# Side-chain changes in a minibinder against a NUDIX domain protein

## The starting interface

The starting design was a helical minibinder of 70 residues, modelled against a NUDIX domain-containing protein from Xanthomonadaceae.

Target sequence: MHERVAAHLAAMVPIENERGARLLSIKEIDETAAEVLPVAFSLVIGRHSSGYLLVRNTRRGIWELPGGFIDAGESARQCATRELKEESGQHVANLRWRAALEIEVECGSTARTVYGALYCTDIDTPSNFSGNSEIGAIGFWPESELPVEVSAIDKALLSYYA

Starting binder sequence: MKSKKEQIIELYFDFMAFLIALGFQEPPPDFVEAYKKLEKMSEEELIKVAKKFGKKIKLFQEELEEILNQ

Structure prediction before any mutation:
Amino acid sequence: MHERVAAHLAAMVPIENERGARLLSIKEIDETAAEVLPVAFSLVIGRHSSGYLLVRNTRRGIWELPGGFIDAGESARQCATRELKEESGQHVANLRWRAALEIEVECGSTARTVYGALYCTDIDTPSNFSGNSEIGAIGFWPESELPVEVSAIDKALLSYYA
Amino acid sequence: MKSKKEQIIELYFDFMAFLIALGFQEPPPDFVEAYKKLEKMSEEELIKVAKKFGKKIKLFQEELEEILNQ
Repeated sequence: MHERVAAHLAAMVPIENERGARLLSIKEIDETAAEVLPVAFSLVIGRHSSGYLLVRNTRRGIWELPGGFIDAGESARQCATRELKEESGQHVANLRWRAALEIEVECGSTARTVYGALYCTDIDTPSNFSGNSEIGAIGFWPESELPVEVSAIDKALLSYYA
Repeated sequence: MKSKKEQIIELYFDFMAFLIALGFQEPPPDFVEAYKKLEKMSEEELIKVAKKFGKKIKLFQEELEEILNQ
């Protein structure tokens, strides 16, 4: 099982999104162990009986997992909670740590790595969301029927963790 | 050997690249011109610009403070 999972992960990465961010690895270390890593942002996989929560970016028209950069004075978990609410209107008390995501971006002549904190949660009774300037819609999509325009990294995370 | 100013400019563009790649910011129309603009600033002006840029980015603030305290 672990060896087949590790081989599957190696075949998935690296994965580049439409803007040049590359997922290099998924590190299934616990949340405490991840505190020594340069974690910059959080992402949430939200599960409902009708599918997985995605939010539609207004400017790019791309469906994405809810998430964003960690603000000063907050933890990655607090960021995940805040971004889930801000981008989708969903309030949850049961975020579960899942993994640290190694993300690379080219910066001039070198490359730089940061980490994303990945959380999962169950959303049993979705709240309404009226949109904002960044996010125009939300939806719950079965993994087998994701929208055409989904962030490549986020699609891979759903494929692996769905 | 990198000066404090050079380190701040690199940090600024590293995080700009992350924001753009992850979809939180649009790229500038000319990266070379954006870079030259920062190079022409005094160190004091550059620190002010960097602090404003990273106002809500925890990791950027931590790394900027490390540079400033060296």

The binder's first helix lay across the target's strands, with D14 forming a salt bridge to target R112, F18 resting against target V105 and V114, and L22 against target F41. Target F69 was surrounded by binder L19, F24 and I57. At the start of the fourth helix, binder K58 and L59 met the target loops containing I70 and P38, and E63 made another salt bridge to target R112.

All structures and effects reported here were predicted by computer, not measured. Each variant was made from, and compared with, the best design at that point, called the incumbent.

## The first and fourth helices

The first variant, K58→P, replaced a binder lysine that shared a backbone hydrogen bond with target I70, lay against target I70 and A72, and hydrogen-bonded to the backbone of target E74. Predicted affinity was far lower, and no reliable bound arrangement emerged. Proline lacks an amide hydrogen and restricts the main chain, so it probably could not pair with this target loop.

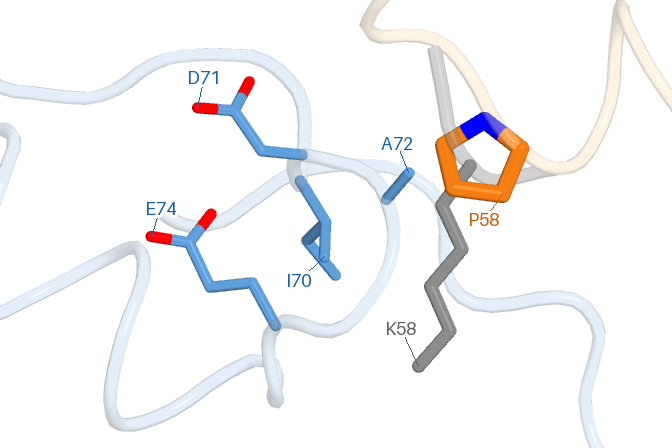
K58→P near target I70, D71, A72 and E74, with the old side chain in gray, the new one in orange and target residues in blue. These views use one predicted model apiece and draw its polar contacts as dashes; some don't hold up in repeat predictions, and the text doesn't count them.

F15→M altered a first-helix residue that only grazed target R112. Computed binding fell sharply, and the binder could not be placed with confidence. So faint a contact does not explain the loss, although the aromatic ring may have braced neighbouring interface residues.

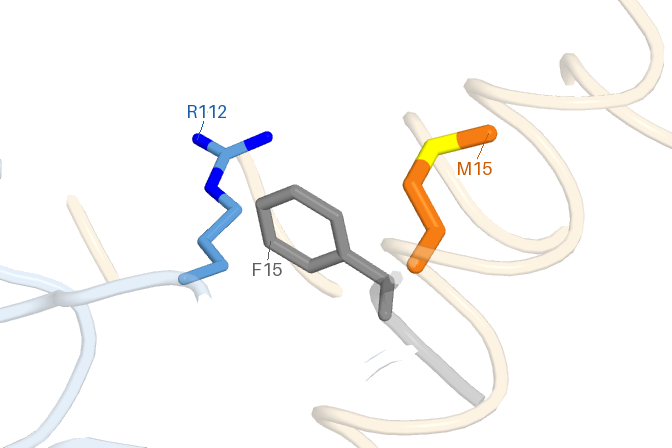
F15→M near target R112, with the variant laid onto the earlier design's pose.

In the fourth helix, L59→Q exchanged a leucine that rested on target P38 and A40. The predicted effect was strongly negative, leaving no dependable model of the complex. These nonpolar target side chains offer an amide no hydrogen-bonding partner, which may explain the cost.

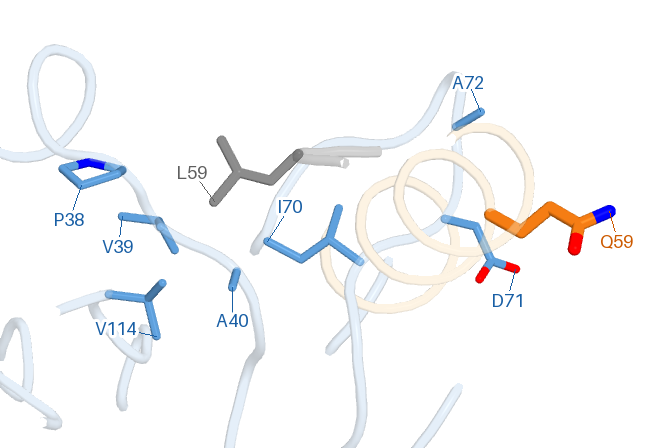
L59→Q, superposed on the earlier pose, near target P38, V39 and A40.

F18→K put a charged side chain in place of a ring that touched target V105, R112, T113 and V114. Predicted affinity was essentially unchanged. The lysine kept only the contact with target V114, binder L22 reached target I103, and binder E63 lost its salt bridge to target R112. Despite its broad footprint, the ring appeared dispensable. The incumbent was retained.

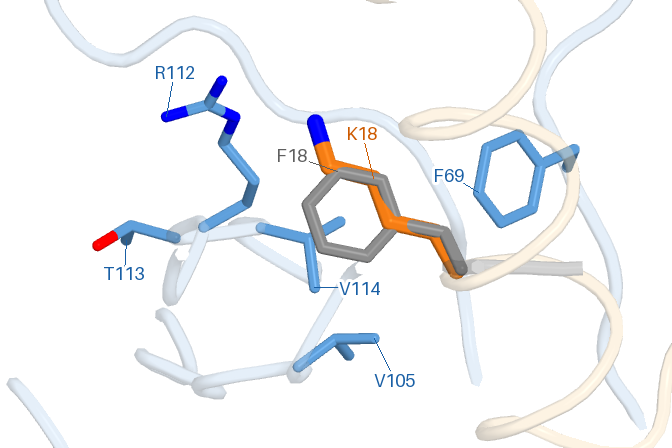
F18→K beside target V105, R112, T113 and V114.

I20→V shortened by one carbon a binder side chain that lightly brushed target R19. Computed binding went down steeply, and the binder's position became uncertain. The contacts offer no explanation for so large an effect.

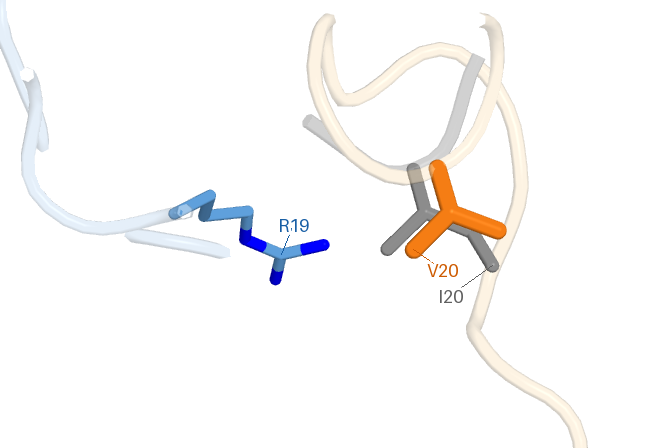
I20→V near target R19, shown on the pose of the earlier design.

Next came A21→V. This binder alanine made a backbone hydrogen bond to target N17 and sat against the target's own A21 and V105. Predicted affinity was lower. The valine preserved those contacts and added target R19, while binder I20 gained a backbone hydrogen bond to that arginine. A branched side chain may have fitted poorly where the helix passed so close to the strands, and valine is also less suited to helices than alanine.

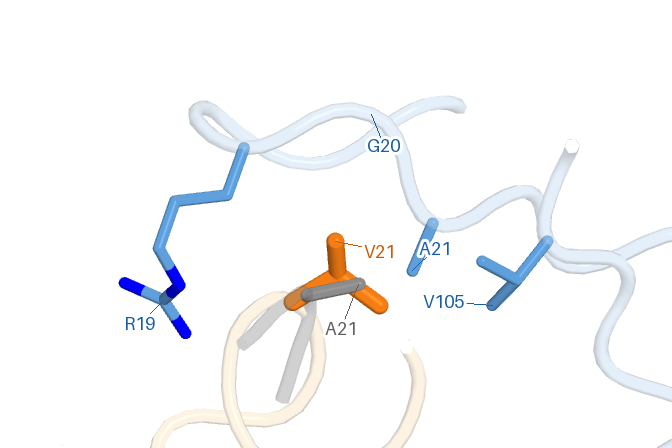
A21→V facing target R19, G20, A21 and V105.

## Around target F69 and the flanking arginines

One variant combined I57→M and K58→L. Binder I57 had touched target F69, and K58 had engaged target I70, A72 and E74. The predicted effect was neutral, so neither change was kept. The methionine still met target F69. The leucine retained the backbone bond to target I70 and the contact with A72, but lost the lysine's other interactions. Unless the two changes offset each other, the main-chain pairing probably mattered more than the charge.

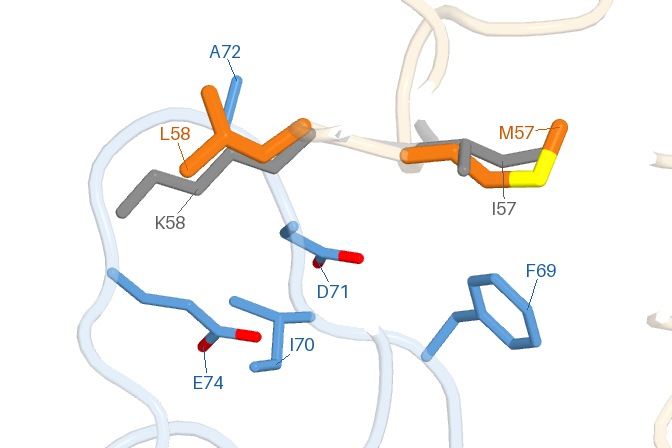
I57→M and K58→L along target F69, I70, A72 and E74.

L19→M changed a first-helix leucine that leaned on target F69. Computed binding went up, and this variant became the incumbent. The methionine touched the same ring, and binder I20 gained a backbone hydrogen bond to target R19. That bond had also appeared with A21→V, so it did not guarantee a gain. The flexible, sulfur-containing side chain may have settled more comfortably against the aromatic surface.

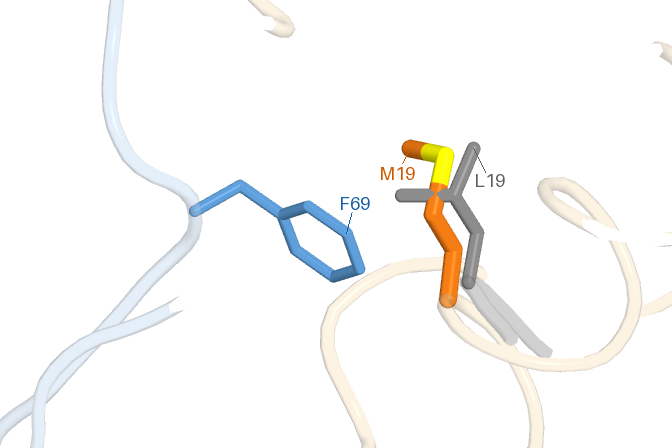
L19→M next to target F69.

E26→P and E63→K were then introduced together. In the incumbent, binder E26 formed a salt bridge with target R19 and lay against target R59, while binder E63 paired with target R112. Predicted affinity was much lower, with no trustworthy placement of the binder. Removing two acidic partners of arginines, putting a positive charge near target R112 and stiffening a loop could all have contributed, and the two changes cannot be separated.

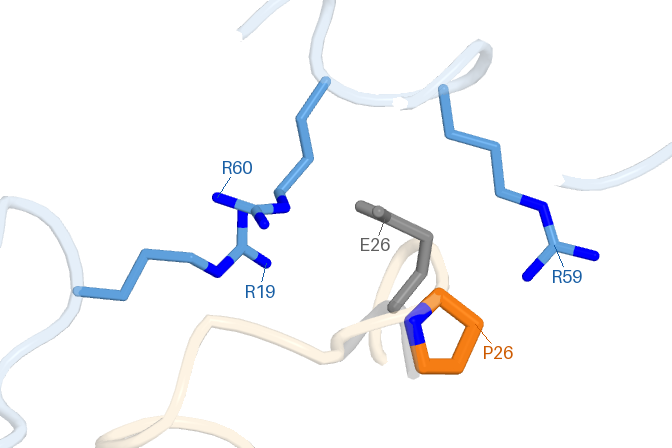
E26→P near target R19, R59 and R60, overlaid on the earlier pose.

K58→F placed an aromatic ring where the binder's lysine met target I70, A72 and E74. The predicted effect was negative. The backbone bond to target I70 and the contact with A72 survived, but the lysine's other interactions disappeared, as did the bond from binder I20 to target R19. Leucine had shed the same local contacts without evident cost, so the ring's bulk was a more likely cause.

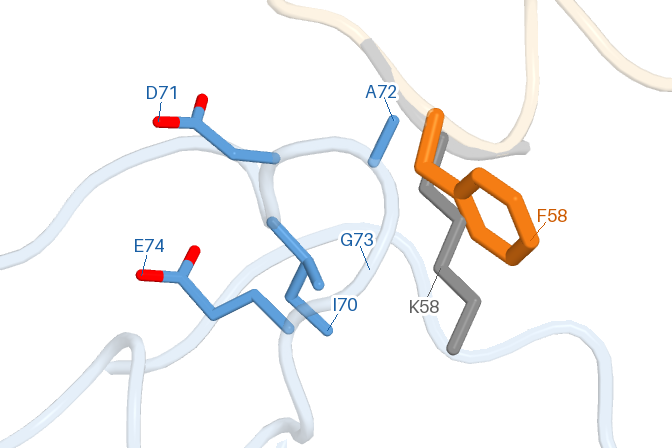
K58→F beside target I70, D71, A72 and E74.

P27→K replaced a binder loop proline in marginal contact with target R19. Computed binding dropped a long way, and the complex could not be modelled reliably. The proline may have held the loop in shape, or the lysine may have been repelled by nearby target arginines.

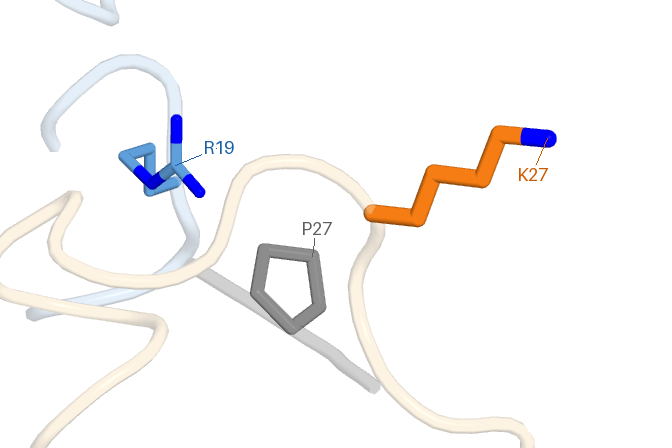
P27→K near target R19, with the variant placed on the earlier pose.

K58→V returned to the binder lysine that lay along target I70, A72 and E74. Predicted affinity was far lower, and no convincing bound structure was found. Valine branches close to the main chain and, like proline, limits its conformations. It may therefore have disturbed the backbone pairing that leucine and phenylalanine had both preserved.

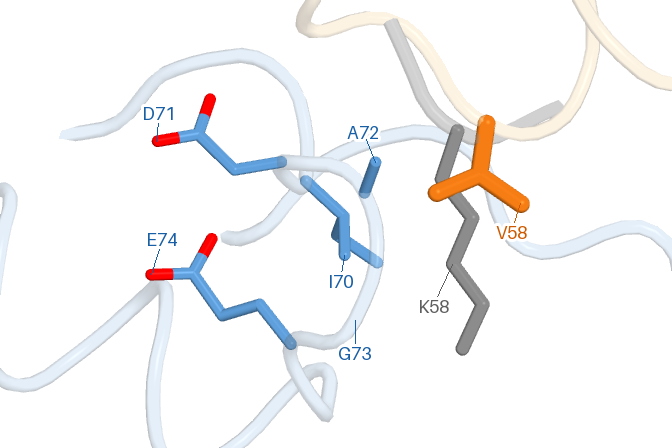
K58→V, set on the earlier pose, beside target I70, D71, A72 and E74.

## The first helix over the target's strands

F15→Q changed a binder ring that, in the current incumbent, rested on target F69. Computed binding went down. The glutamine made no persistent contact with the target, and although binder F18 reached target C107, binder K58 lost its packing against target I70 and A72, and binder L59 left target P38. These distant losses suggested that the ring helped to position the fourth helix.

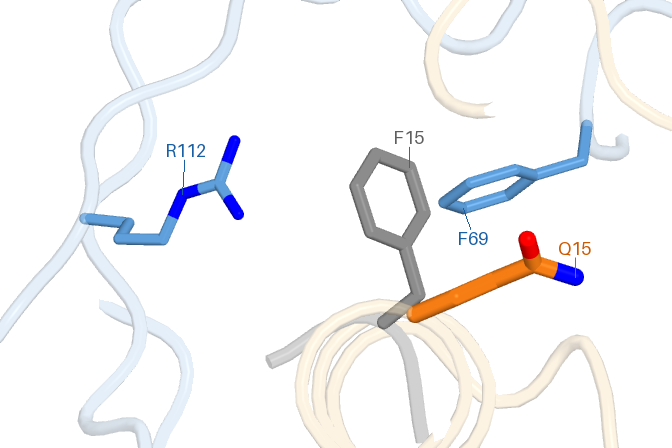
F15→Q near target F69 and R112.

F15→S put a small hydroxyl-bearing side chain in place of the same ring on target F69. The predicted effect was large and negative. The serine had no lasting target contact. Binder F18 gained target F69 and lost T113, while binder K56 and L59 parted from target D71 and P38, respectively. The neighbouring residues probably shifted around the vacated space.

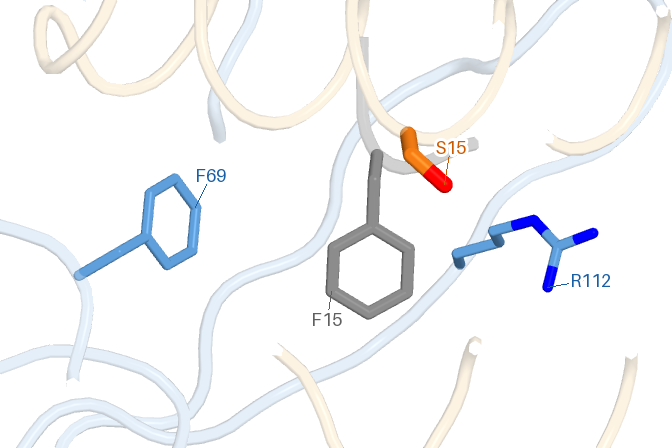
F15→S with target F69 and R112.

F18→P was paired with L59→N. Binder F18 had covered target V105, R112, T113 and V114, and binder L59 had rested on target P38 and A40. Predicted affinity was lower. The proline kept only target V105 and V114, and the asparagine merely skimmed target P38, V39 and A40. Binder I57 left target F69, and K58 lost its backbone bond to target I70. New contacts arose from binder L22, F24 and K56 to target I103, L43 and A72, respectively. Either a distorted helix or the loss of leucine's nonpolar surface could have caused this rearrangement.

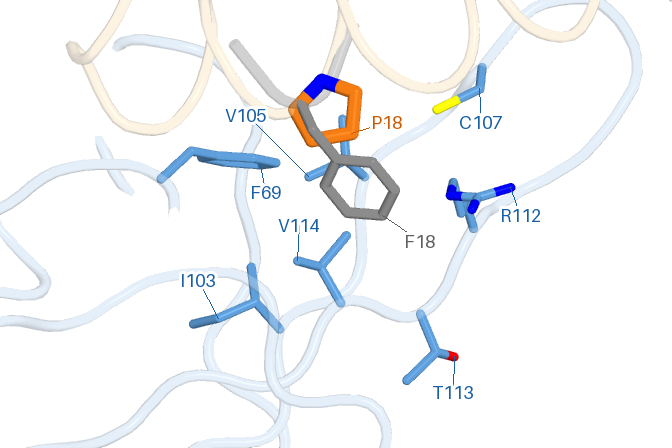
F18→P near target V105, R112, T113 and V114.

F15→W enlarged the binder ring that lay on target F69. Computed binding stayed about level, and the incumbent stood. The tryptophan touched target A40 and V114 as well as F69, while binder I20 lost its bond to target R19. Taken with the methionine, glutamine and serine variants, this suggested that the position needed an aromatic ring but gained nothing from a larger one.

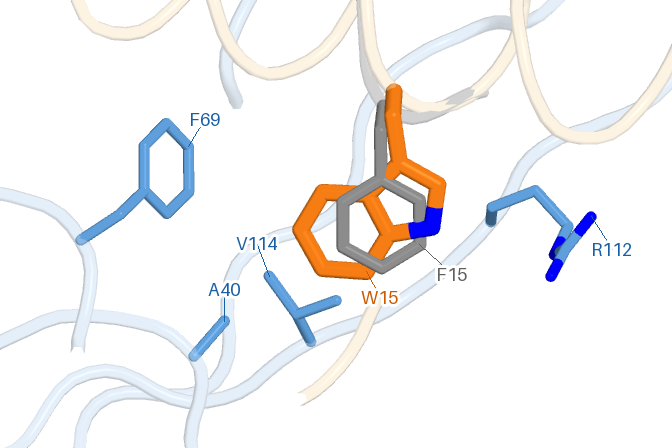
F15→W among target A40, F69, R112 and V114.

## The rim of target F69

I57→N made a binder loop residue polar at its point of contact with target F69. Predicted affinity was much higher, and the variant took over as incumbent. The asparagine still touched target F69, binder K55 gained a backbone hydrogen bond with target A72, and binder K56 lost its packing against target D71. Asparagine readily adopts turn conformations that isoleucine resists, so it may have let the binder's main chain align better with the target loop.

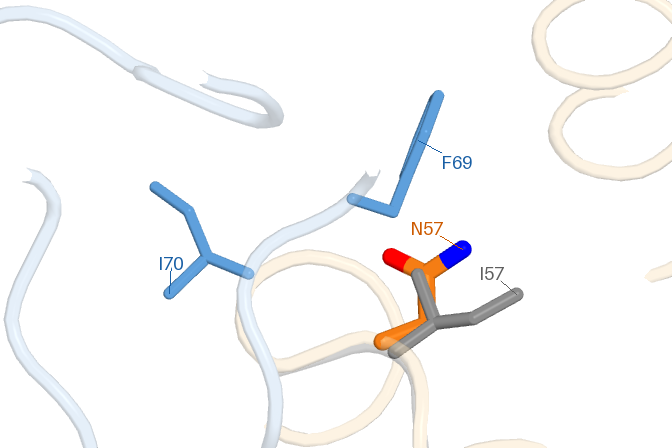
I57→N beside target F69 and I70.

F18→I and F31→R were made together. Binder F18 had touched target V105, R112, T113 and V114, whereas F31, in the second helix, had no regular contact with the target. The predicted effect was positive, and both changes were carried forward. The isoleucine exchanged target T113 for F69 and kept the other contacts, and the arginine remained clear of the target. A snugger fit at position 18 is plausible, but an indirect effect of position 31 cannot be excluded.

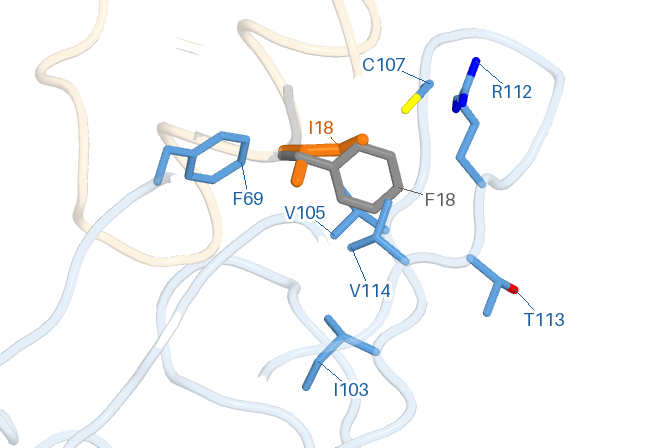
F18→I among target F69, V105, R112 and V114.

N57→K replaced the binder asparagine that touched target F69. Computed binding went down, so the asparagine stayed. The lysine also met target F69, and binder L22 and L59 gained target I103 and A40, respectively, while binder D14 lost its packing against target R112. Every residue tried at position 57 touched the ring, which suggested that asparagine's advantage lay in loop geometry.

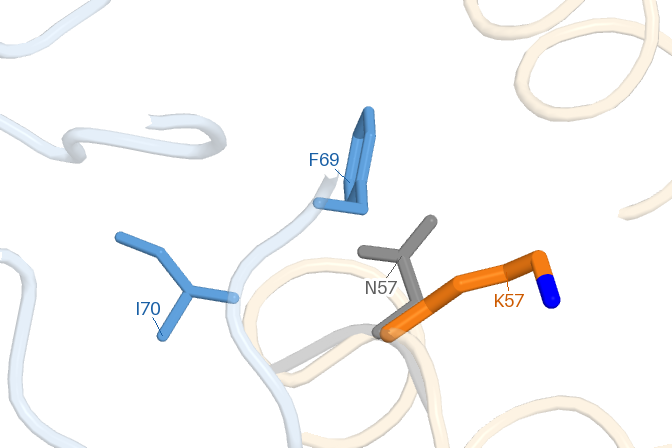
N57→K next to target F69 and I70.

## What the target favors

The best design carried F18→I, L19→M, F31→R and I57→N. Its interface was modelled with confidence, and its predicted affinity was far higher than that of the starting design.

Final binder sequence: MKSKKEQIIELYFDFMAIMIALGFQEPPPDRVEAYKKLEKMSEEELIKVAKKFGKKNKLFQEELEEILNQ

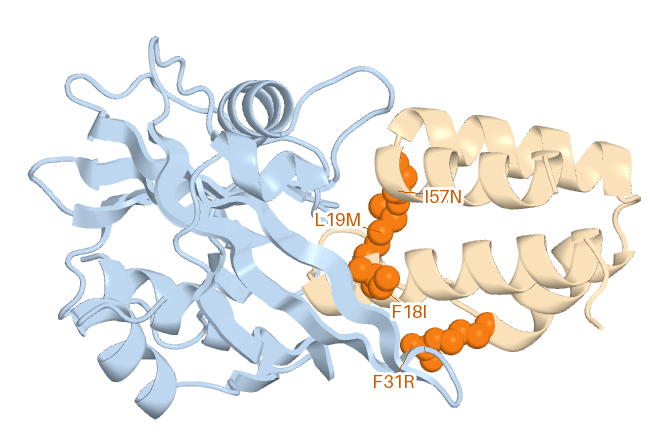
The whole final complex, with the target in pale blue, the binder in pale orange and side chains that differ from the start as orange spheres.

The predictions favored a largely nonpolar centre around target F69, F41, V105 and V114, covered by binder I18, M19, L22 and F24. Methionine was preferred to leucine at binder position 19, and alanine to valine at 21. Position 15 called for an aromatic ring, whereas 18 was more permissive, accepting lysine and, alongside R31, isoleucine.

Along target I70 to A72, the predictions favored main-chain pairing through binder K55 and K58, with asparagine at 57 and leucine at 59 against target P38. Lysine suited position 58, and leucine was tolerated there together with M57. At the edges, binder D14 and E63 paired with target R112, E26 with target R60, and K56 with target D71, although none of these salt bridges was tested alone.

On these predictions, a binder should avoid proline, valine or phenylalanine at 58, polar amides at 59, non-aromatic residues at 15, and the combination of E26→P with E63→K. Binder I20 and P27 are also best retained, since changing either sharply lowered computed binding despite their faint contact with the target.